# Changing an antibody's side chains against a rhodanese-like domain-containing protein

The target, a rhodanese-like domain-containing protein: MAQSISVQDFNKLPLDADSIVLDTRNTLDYTKNHLSHSLSIPAAILPRQLKNLDPKKLYYILSYTGRRSEALADQLTASGFRAVYIIGGMEALQSSVA

The starting antibody Fv, with each chain numbered sequentially: VH: QVQLQESGPGLVKPSETLSLTCTVSGFSVSRYDLHWVRQAPGKGLEWLGVIWVEGDISYNTPFTSRLTISVDTSKNQFSLKLSSVTAADTAVYYCARDSDKEPDHWGQGTLVTVSS VL: EIVLTQSPDFQSVTPKEKVTITCRASQSVRSRLHWYQQKPDQSPKLLIKHASELASGIPSRFSGSGSGTDFTLTINSLEAEDAATYYCQQDYLPPYTFGQGTKLEIK

Co-folded model of the target and the binder:
Amino acid sequence: MAQSISVQDFNKLPLDADSIVLDTRNTLDYTKNHLSHSLSIPAAILPRQLKNLDPKKLYYILSYTGRRSEALADQLTASGFRAVYIIGGMEALQSSVA
Amino acid sequence: QVQLQESGPGLVKPSETLSLTCTVSGFSVSRYDLHWVRQAPGKGLEWLGVIWVEGDISYNTPFTSRLTISVDTSKNQFSLKLSSVTAADTAVYYCARDSDKEPDHWGQGTLVTVSS
Amino acid sequence: EIVLTQSPDFQSVTPKEKVTITCRASQSVRSRLHWYQQKPDQSPKLLIKHASELASGIPSRFSGSGSGTDFTLTINSLEAEDAATYYCQQDYLPPYTFGQGTKLEIK
Repeated sequence: MAQSISVQDFNKLPLDADSIVLDTRNTLDYTKNHLSHSLSIPAAILPRQLKNLDPKKLYYILSYTGRRSEALADQLTASGFRAVYIIGGMEALQSSVA
Repeated sequence: QVQLQESGPGLVKPSETLSLTCTVSGFSVSRYDLHWVRQAPGKGLEWLGVIWVEGDISYNTPFTSRLTISVDTSKNQFSLKLSSVTAADTAVYYCARDSDKEPDHWGQGTLVTVSS
Repeated sequence: EIVLTQSPDFQSVTPKEKVTITCRASQSVRSRLHWYQQKPDQSPKLLIKHASELASGIPSRFSGSGSGTDFTLTINSLEAEDAATYYCQQDYLPPYTFGQGTKLEIK
């Protein structure tokens, strides 16, 4: 099962070339506002896109509220990827940055 | 205050399409996962499907060929269409909202009877 | 599909007694297991969310426990108003599923 990370701990991370955020929100909301160091892969298509992902990277799974990212991260982990889901999703990240 | 209310015909003929609308107030349909659940008389609860806040839809397996869920953000409504109904589709139909912060707000339910 | 099996299907209980209802999942749902109460002609009412978290406005005599596949709803001192049908529900993976229900009656 995938590990989780709080927004507080996530905000402290020095993200590097060996990791990336997968933003699973819809494409329109990603275009309006998204984290640097992120890719847009909507939740509906992510399971079909696994073969296009680099298996050596660490993936932080981001959704609107964190609800859907738990199972998505578990699915990536079951497929051999390193995945961590962000507790509380974009909503929590936006509240923590103020 | 959060409210959901189902509306639609209470009687539908076999082989026709059952159509229901959930009208909501106190929140935007674009911000929450939106569910349809039904309960046949004297029976348990049956989840029909969800339209995710991401915009995609998941249907319960037996309904993938007959069920359409849609949302109309301009009217703050979401809808259910169930085609080719039989007496087995007689049930109380509920709409519901779900999020991790407020995981359960249900409509009062509406009975739909499928009868000749 | 994740099947939820409740036990018992039916129980007749004396007021002030402790009641235990179980729900077993066919595969792990982590803690994404919720408990609902439904009285006749009413919508289901959320009692316990995420296996053990008491929902807003629910009396403290209700509690939940478990994780993974085995879950329990407990009513520590049954009151007459607790006569209802109780459902567990998982929202870990679609299709979301309910248990078959447990009917509690007062006697």

Every structure and binding outcome here is computed rather than measured.

## Heavy Asp98Tyr and light Arg30Leu

Is this mutant expected to bind less well than the starting design, our first reference?

Result: Yes, predicted binding is far weaker. Heavy Asp98 originally pairs with target Arg67, and light Arg30 with target Glu70 and Asp74. Removing both charges plausibly hurts, but the mutant cannot be placed reliably, and neither change can be blamed alone.

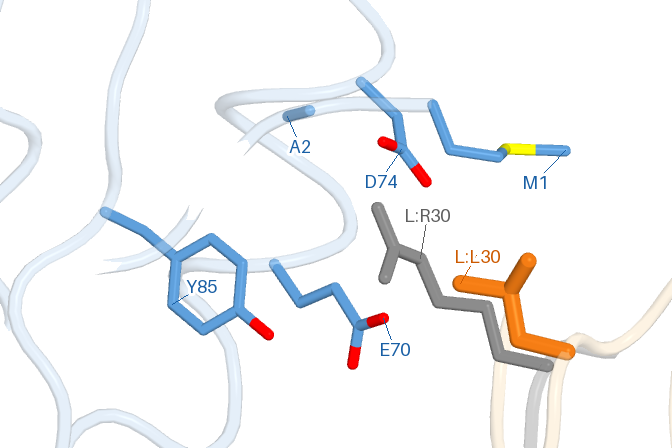
Light Arg30Leu near target Glu70 and Asp74, with the old side chain gray, the new one orange and target residues blue. Each close-up shows one of several predicted models, with close polar atoms joined by dashes; the discussion ignores those that don't recur across predictions.

## Heavy Glu54Tyr and light Arg32Tyr

Does this pair raise, lower or preserve binding?

Result: It sharply lowers predicted binding. Neutral tyrosines cannot reproduce the salt bridges from heavy Glu54 to target Arg68 and light Arg32 to target Glu70. That may explain the drop, though the mutant's placement is uncertain.

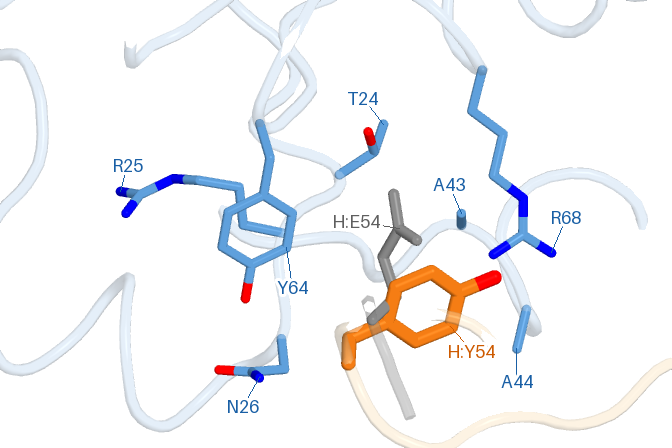
Heavy Glu54Tyr, overlaid on the reference pose, near target Tyr64 and Arg68.

## Light Arg32Gln

Which is predicted to bind more strongly, mutant or reference?

Result: The reference, by a wide predicted margin. Glutamine avoids arginine's like-charge encounter with target Arg67, but offers target Glu70 a hydrogen bond in place of a salt bridge. Light Asp91 also loses its packing against target Arg67. The trade seems a poor one.

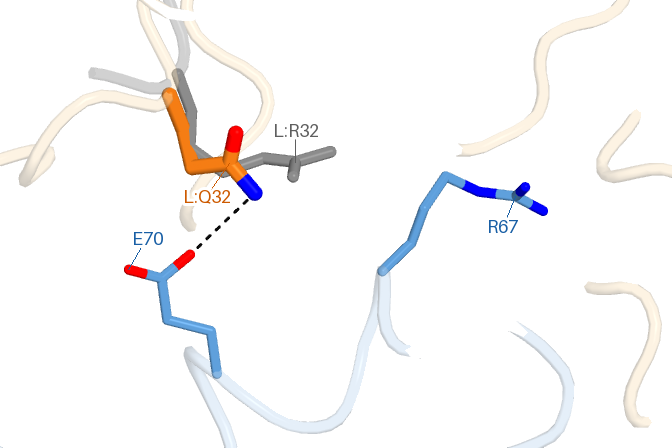
Light Arg32Gln beside target Arg67 and Glu70.

## Heavy Glu54Asp and heavy Lys101Ser

Is this combination affinity-enhancing, affinity-reducing or neutral?

Result: Affinity-reducing, as modelled. Heavy Asp54 still pairs with target Arg68 and adds contact with target Asn26, while the short heavy Ser101 gives up lysine's salt bridge to target Glu91. Either change could be responsible.

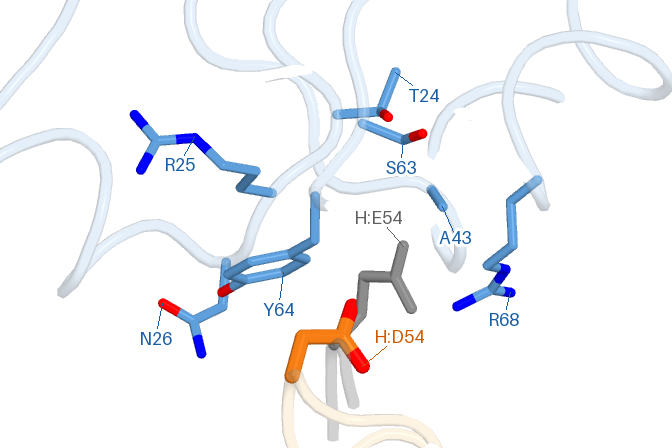
Heavy Glu54Asp among target Asn26, Tyr64 and Arg68.

## Heavy Glu54Trp

Does tryptophan here give the target a stronger partner?

Result: No, a weaker one is predicted. The salt bridge to target Arg68 disappears, and the antibody docks differently. The ring lies against a patch including target Ala43, Pro47 and Leu72 and hydrogen-bonds to target Gln75, apparently without making up for the charge.

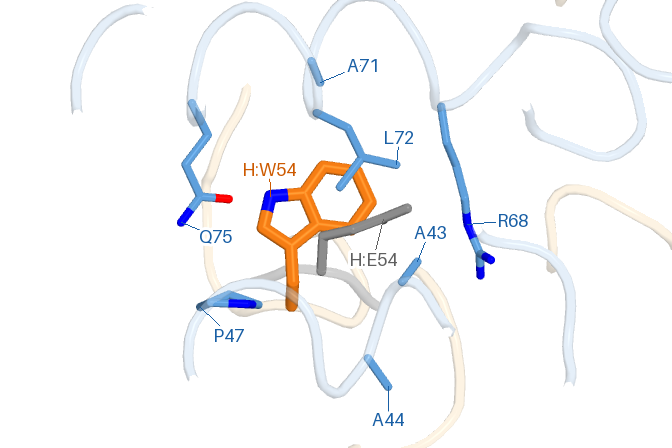
Heavy Glu54Trp near target Pro47, Arg68 and Gln75, with the old binder overlaid on the new pose.

## Heavy Val29Ile and heavy Trp52Tyr

Are these two changes predicted to weaken binding?

Result: No, predicted binding improves, and both join the reference. Heavy Tyr52 rests against target Arg68 as tryptophan does, while heavy position 29 makes no lasting target contact either way. Light Arg32 even loses its salt bridge to target Glu70, so the contacts leave the gain unexplained.

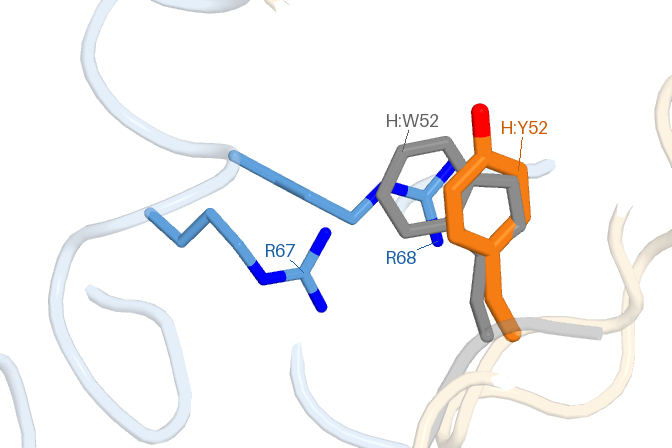
Heavy Trp52Tyr beside target Arg67 and Arg68.

## Heavy Asp33Tyr

Does binding rise, fall or hold with this change?

Result: Predicted binding falls steeply. Aspartate forms a salt bridge with target Arg67, whereas tyrosine only grazes the target around Asn26 and Ala43. The antibody shifts, and heavy Tyr52 and Glu54 lose their packing, suggesting that the small acid anchors the pose.

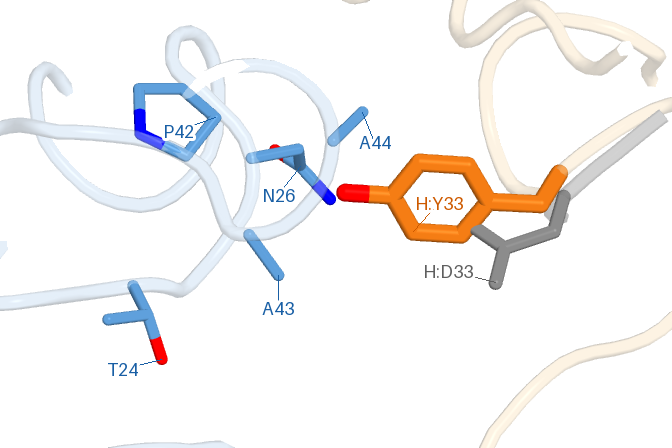
Heavy Asp33Tyr near target Asn26 and Ala43, with the old binder overlaid on the new pose.

## Heavy Val53Ile

How does this mutant rank against the reference?

Result: The mutant is predicted to bind more strongly and becomes the reference. Both branched side chains lean on target Tyr64. Isoleucine's extra carbon may cover the aromatic ring more fully.

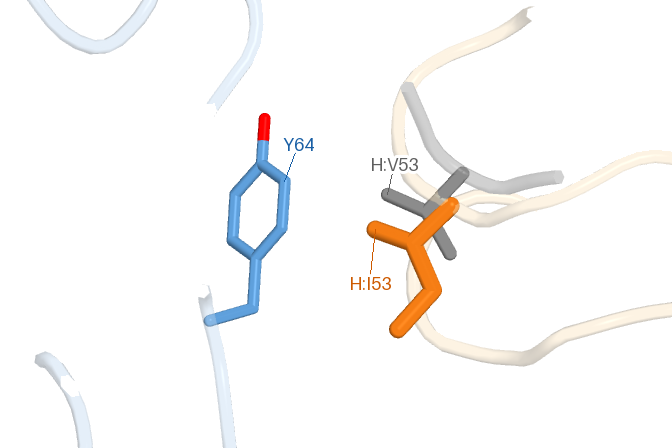
Heavy Val53Ile beside target Tyr64.

## Light Arg32Lys

Would you class this change as enhancing, reducing or neutral?

Result: It reduces predicted affinity. In the current reference, arginine lies against target Arg67 and Glu70. Lysine hydrogen-bonds to the target's Arg67 backbone but loses that packing, and light Tyr96 loses its hydrogen bond to the same residue. Positive charge alone seems insufficient.

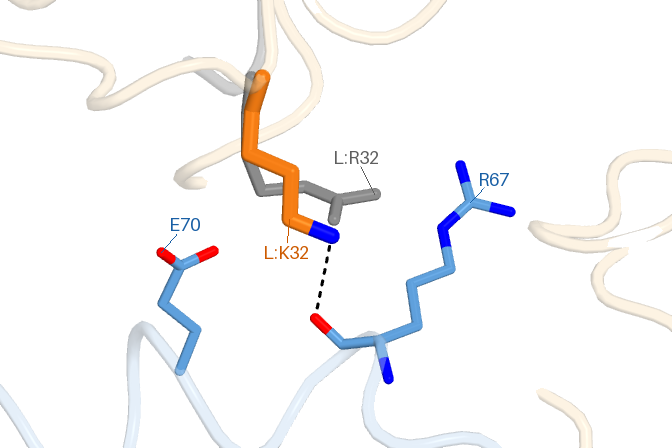
Light Arg32Lys near target Arg67 and Glu70.

## Heavy Tyr52Phe

Does removing this hydroxyl make a stronger partner?

Result: No, the prediction is about the same, so tyrosine stays. Phenylalanine also sits against target Arg68, and light Arg32 regains its salt bridge to target Glu70. The hydroxyl looks dispensable.

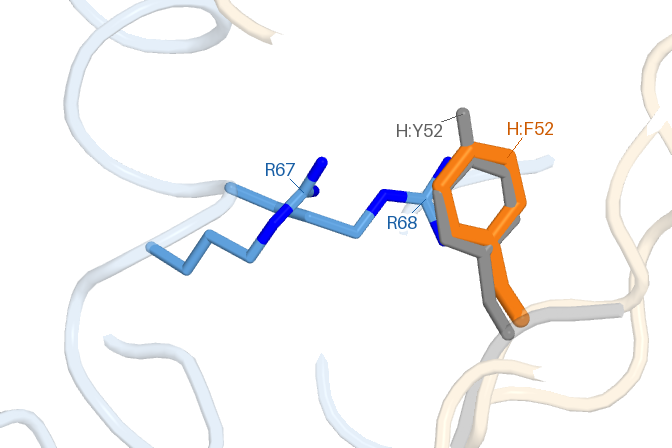
Heavy Tyr52Phe beside target Arg67 and Arg68.

## Light Arg32Trp

Is this mutant expected to bind less well?

Result: Yes, its predicted binding is much weaker. Tryptophan keeps contact with target Arg67 and hydrogen-bonds to target Glu70. A rigid, neutral ring is probably a poor substitute for flexible, positive arginine beside that acid.

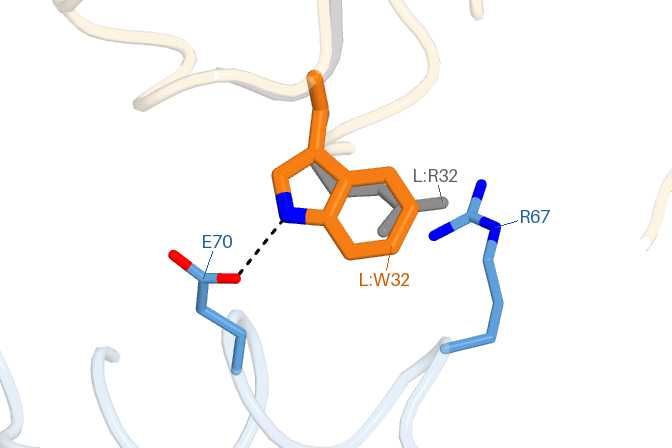
Light Arg32Trp near target Arg67 and Glu70.

## Heavy Tyr52His and light Arg32Tyr

Taken together, do these raise, lower or preserve binding?

Result: They greatly lower computed binding. Heavy His52 still meets target Arg68, while light Tyr32 lies against target Arg67 and Glu70, hydrogen-bonding to the latter. The missing positive charge is a suspect, but the histidine may contribute too.

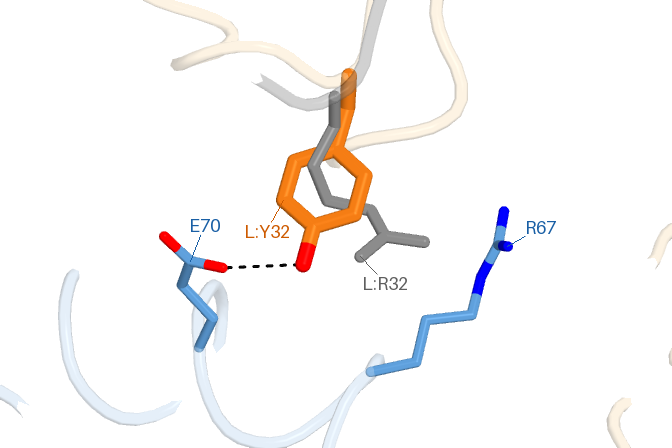
Light Arg32Tyr beside target Arg67 and Glu70.

## Heavy Ile53Ala

Which holds the target more tightly, reference or mutant?

Result: The reference is predicted to bind far more tightly. Alanine still touches target Tyr64, and light Arg32 recovers its salt bridge to target Glu70. With isoleucine also beating valine, the likeliest reading is that more hydrophobic surface helps here.

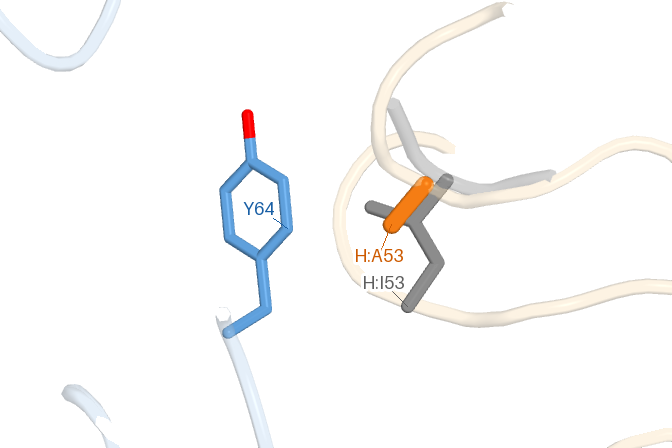
Heavy Ile53Ala beside target Tyr64.

## Light Tyr92Leu

Is this change affinity-enhancing, affinity-reducing or neutral?

Result: Strongly affinity-reducing, by prediction. Tyrosine covers target Ala71 and hydrogen-bonds to target Asp74. Leucine settles against target Glu70 instead, and having no hydroxyl probably suits it poorly to this acidic helix face.

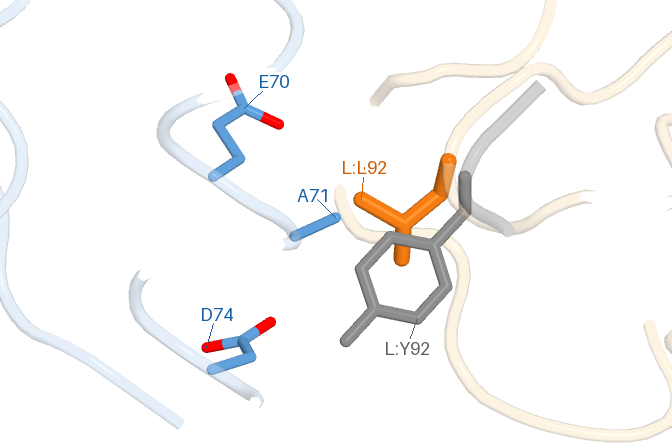
Light Tyr92Leu near target Glu70, Ala71 and Asp74.

## Heavy Asp98Trp and light Tyr96Phe

Does this pair give the target a stronger partner?

Result: Yes, a stronger one is predicted, and both changes enter the reference. By now heavy Asp98 has no persistent target contact, and neither does its replacement. Light Phe96 gives up tyrosine's hydrogen bond to target Arg67, while light Arg32 regains its salt bridge to target Glu70. That bridge also returns in mutants that do not improve, so the cause remains unclear.

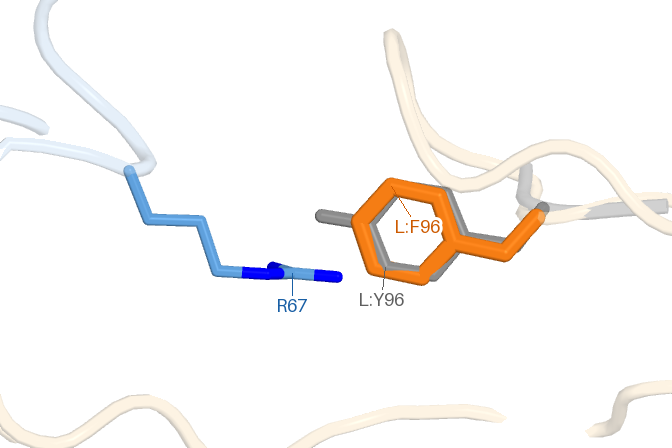
Light Tyr96Phe beside target Arg67.

## Light Asp91Thr

Is threonine here predicted to weaken binding?

Result: Yes, predicted binding is weaker. Aspartate nestles against target Arg67 in a salt bridge, while neutral threonine makes no consistent target contact. The charge pairing appears to matter.

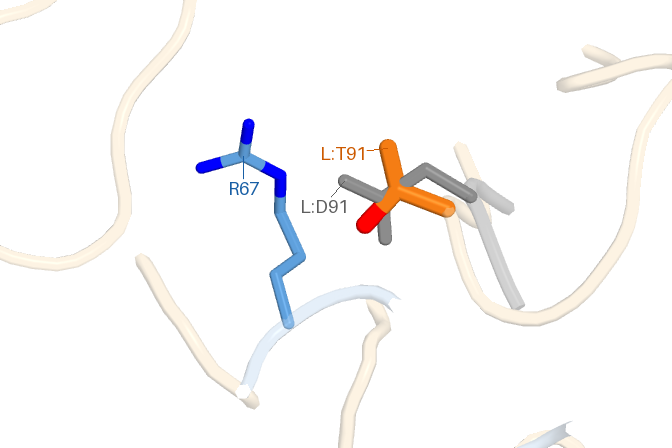
Light Asp91Thr beside target Arg67.

## Heavy Glu54Asp

On its own, does this change raise, lower or preserve binding?

Result: It lowers modelled binding sharply. Aspartate touches target Asn26 and Tyr64 but this time misses the salt bridge to target Arg68, and heavy Asp56 loses contact with target Ala44. Glutamate's extra reach may make the bridge more dependable.

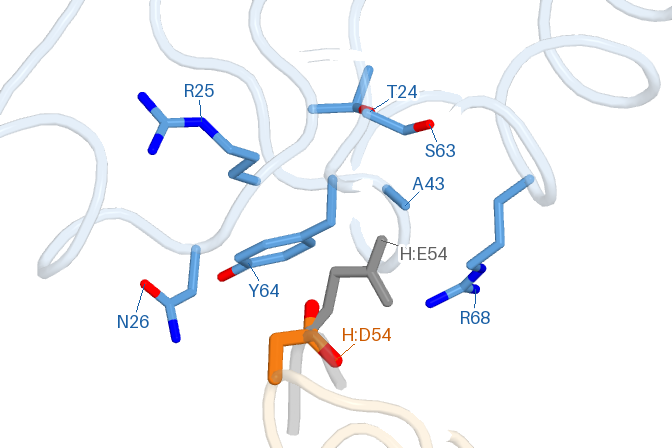
Heavy Glu54Asp near target Asn26, Tyr64 and Arg68.

## Light Arg32Tyr and light Tyr92Arg

Which ranks higher, this swap or the reference?

Result: The reference, with far stronger predicted binding. The swap replaces light Arg32, paired with target Glu70, and light Tyr92, hydrogen-bonded to target Asp74. Their roles seem not to be interchangeable, though no trustworthy pose emerges to show why.

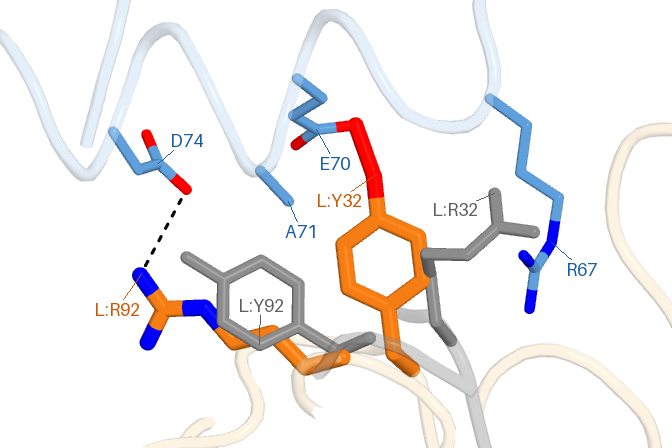
Light Arg32Tyr and Tyr92Arg near target Arg67, Glu70, Ala71 and Asp74.

## The final design

The best design carries heavy Val29Ile, Trp52Tyr, Val53Ile and Asp98Trp, plus light Tyr96Phe. It is predicted to bind far better than the start, with a confidently modelled interface.

Its sequence: VH: QVQLQESGPGLVKPSETLSLTCTVSGFSISRYDLHWVRQAPGKGLEWLGVIYIEGDISYNTPFTSRLTISVDTSKNQFSLKLSSVTAADTAVYYCARWSDKEPDHWGQGTLVTVSS VL: EIVLTQSPDFQSVTPKEKVTITCRASQSVRSRLHWYQQKPDQSPKLLIKHASELASGIPSRFSGSGSGTDFTLTINSLEAEDAATYYCQQDYLPPFTFGQGTKLEIK

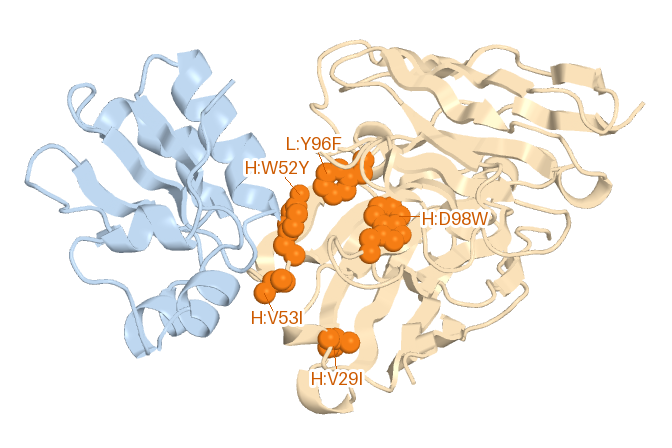
The final complex, with the target pale blue, the binder pale orange and changed side chains as orange spheres.

## What this target wants

The predictions favor acids around two target arginines: heavy Asp33 and light Asp91 for Arg67, and heavy Glu54 and Asp56 for Arg68. Target Glu70 and Asp74 are served by light Arg30, Arg32 and Tyr92. Heavy Asp56 is never varied, and light Arg30 never alone, so their roles are less certain.

For packing, the predictions favor isoleucine over smaller side chains at heavy 53, against target Tyr64, and tyrosine or phenylalanine at heavy 52, against target Arg68.

They argue against trading engaged charges for aromatic rings, shortening heavy Glu54, putting leucine at light 92, or replacing light Arg32, even with lysine.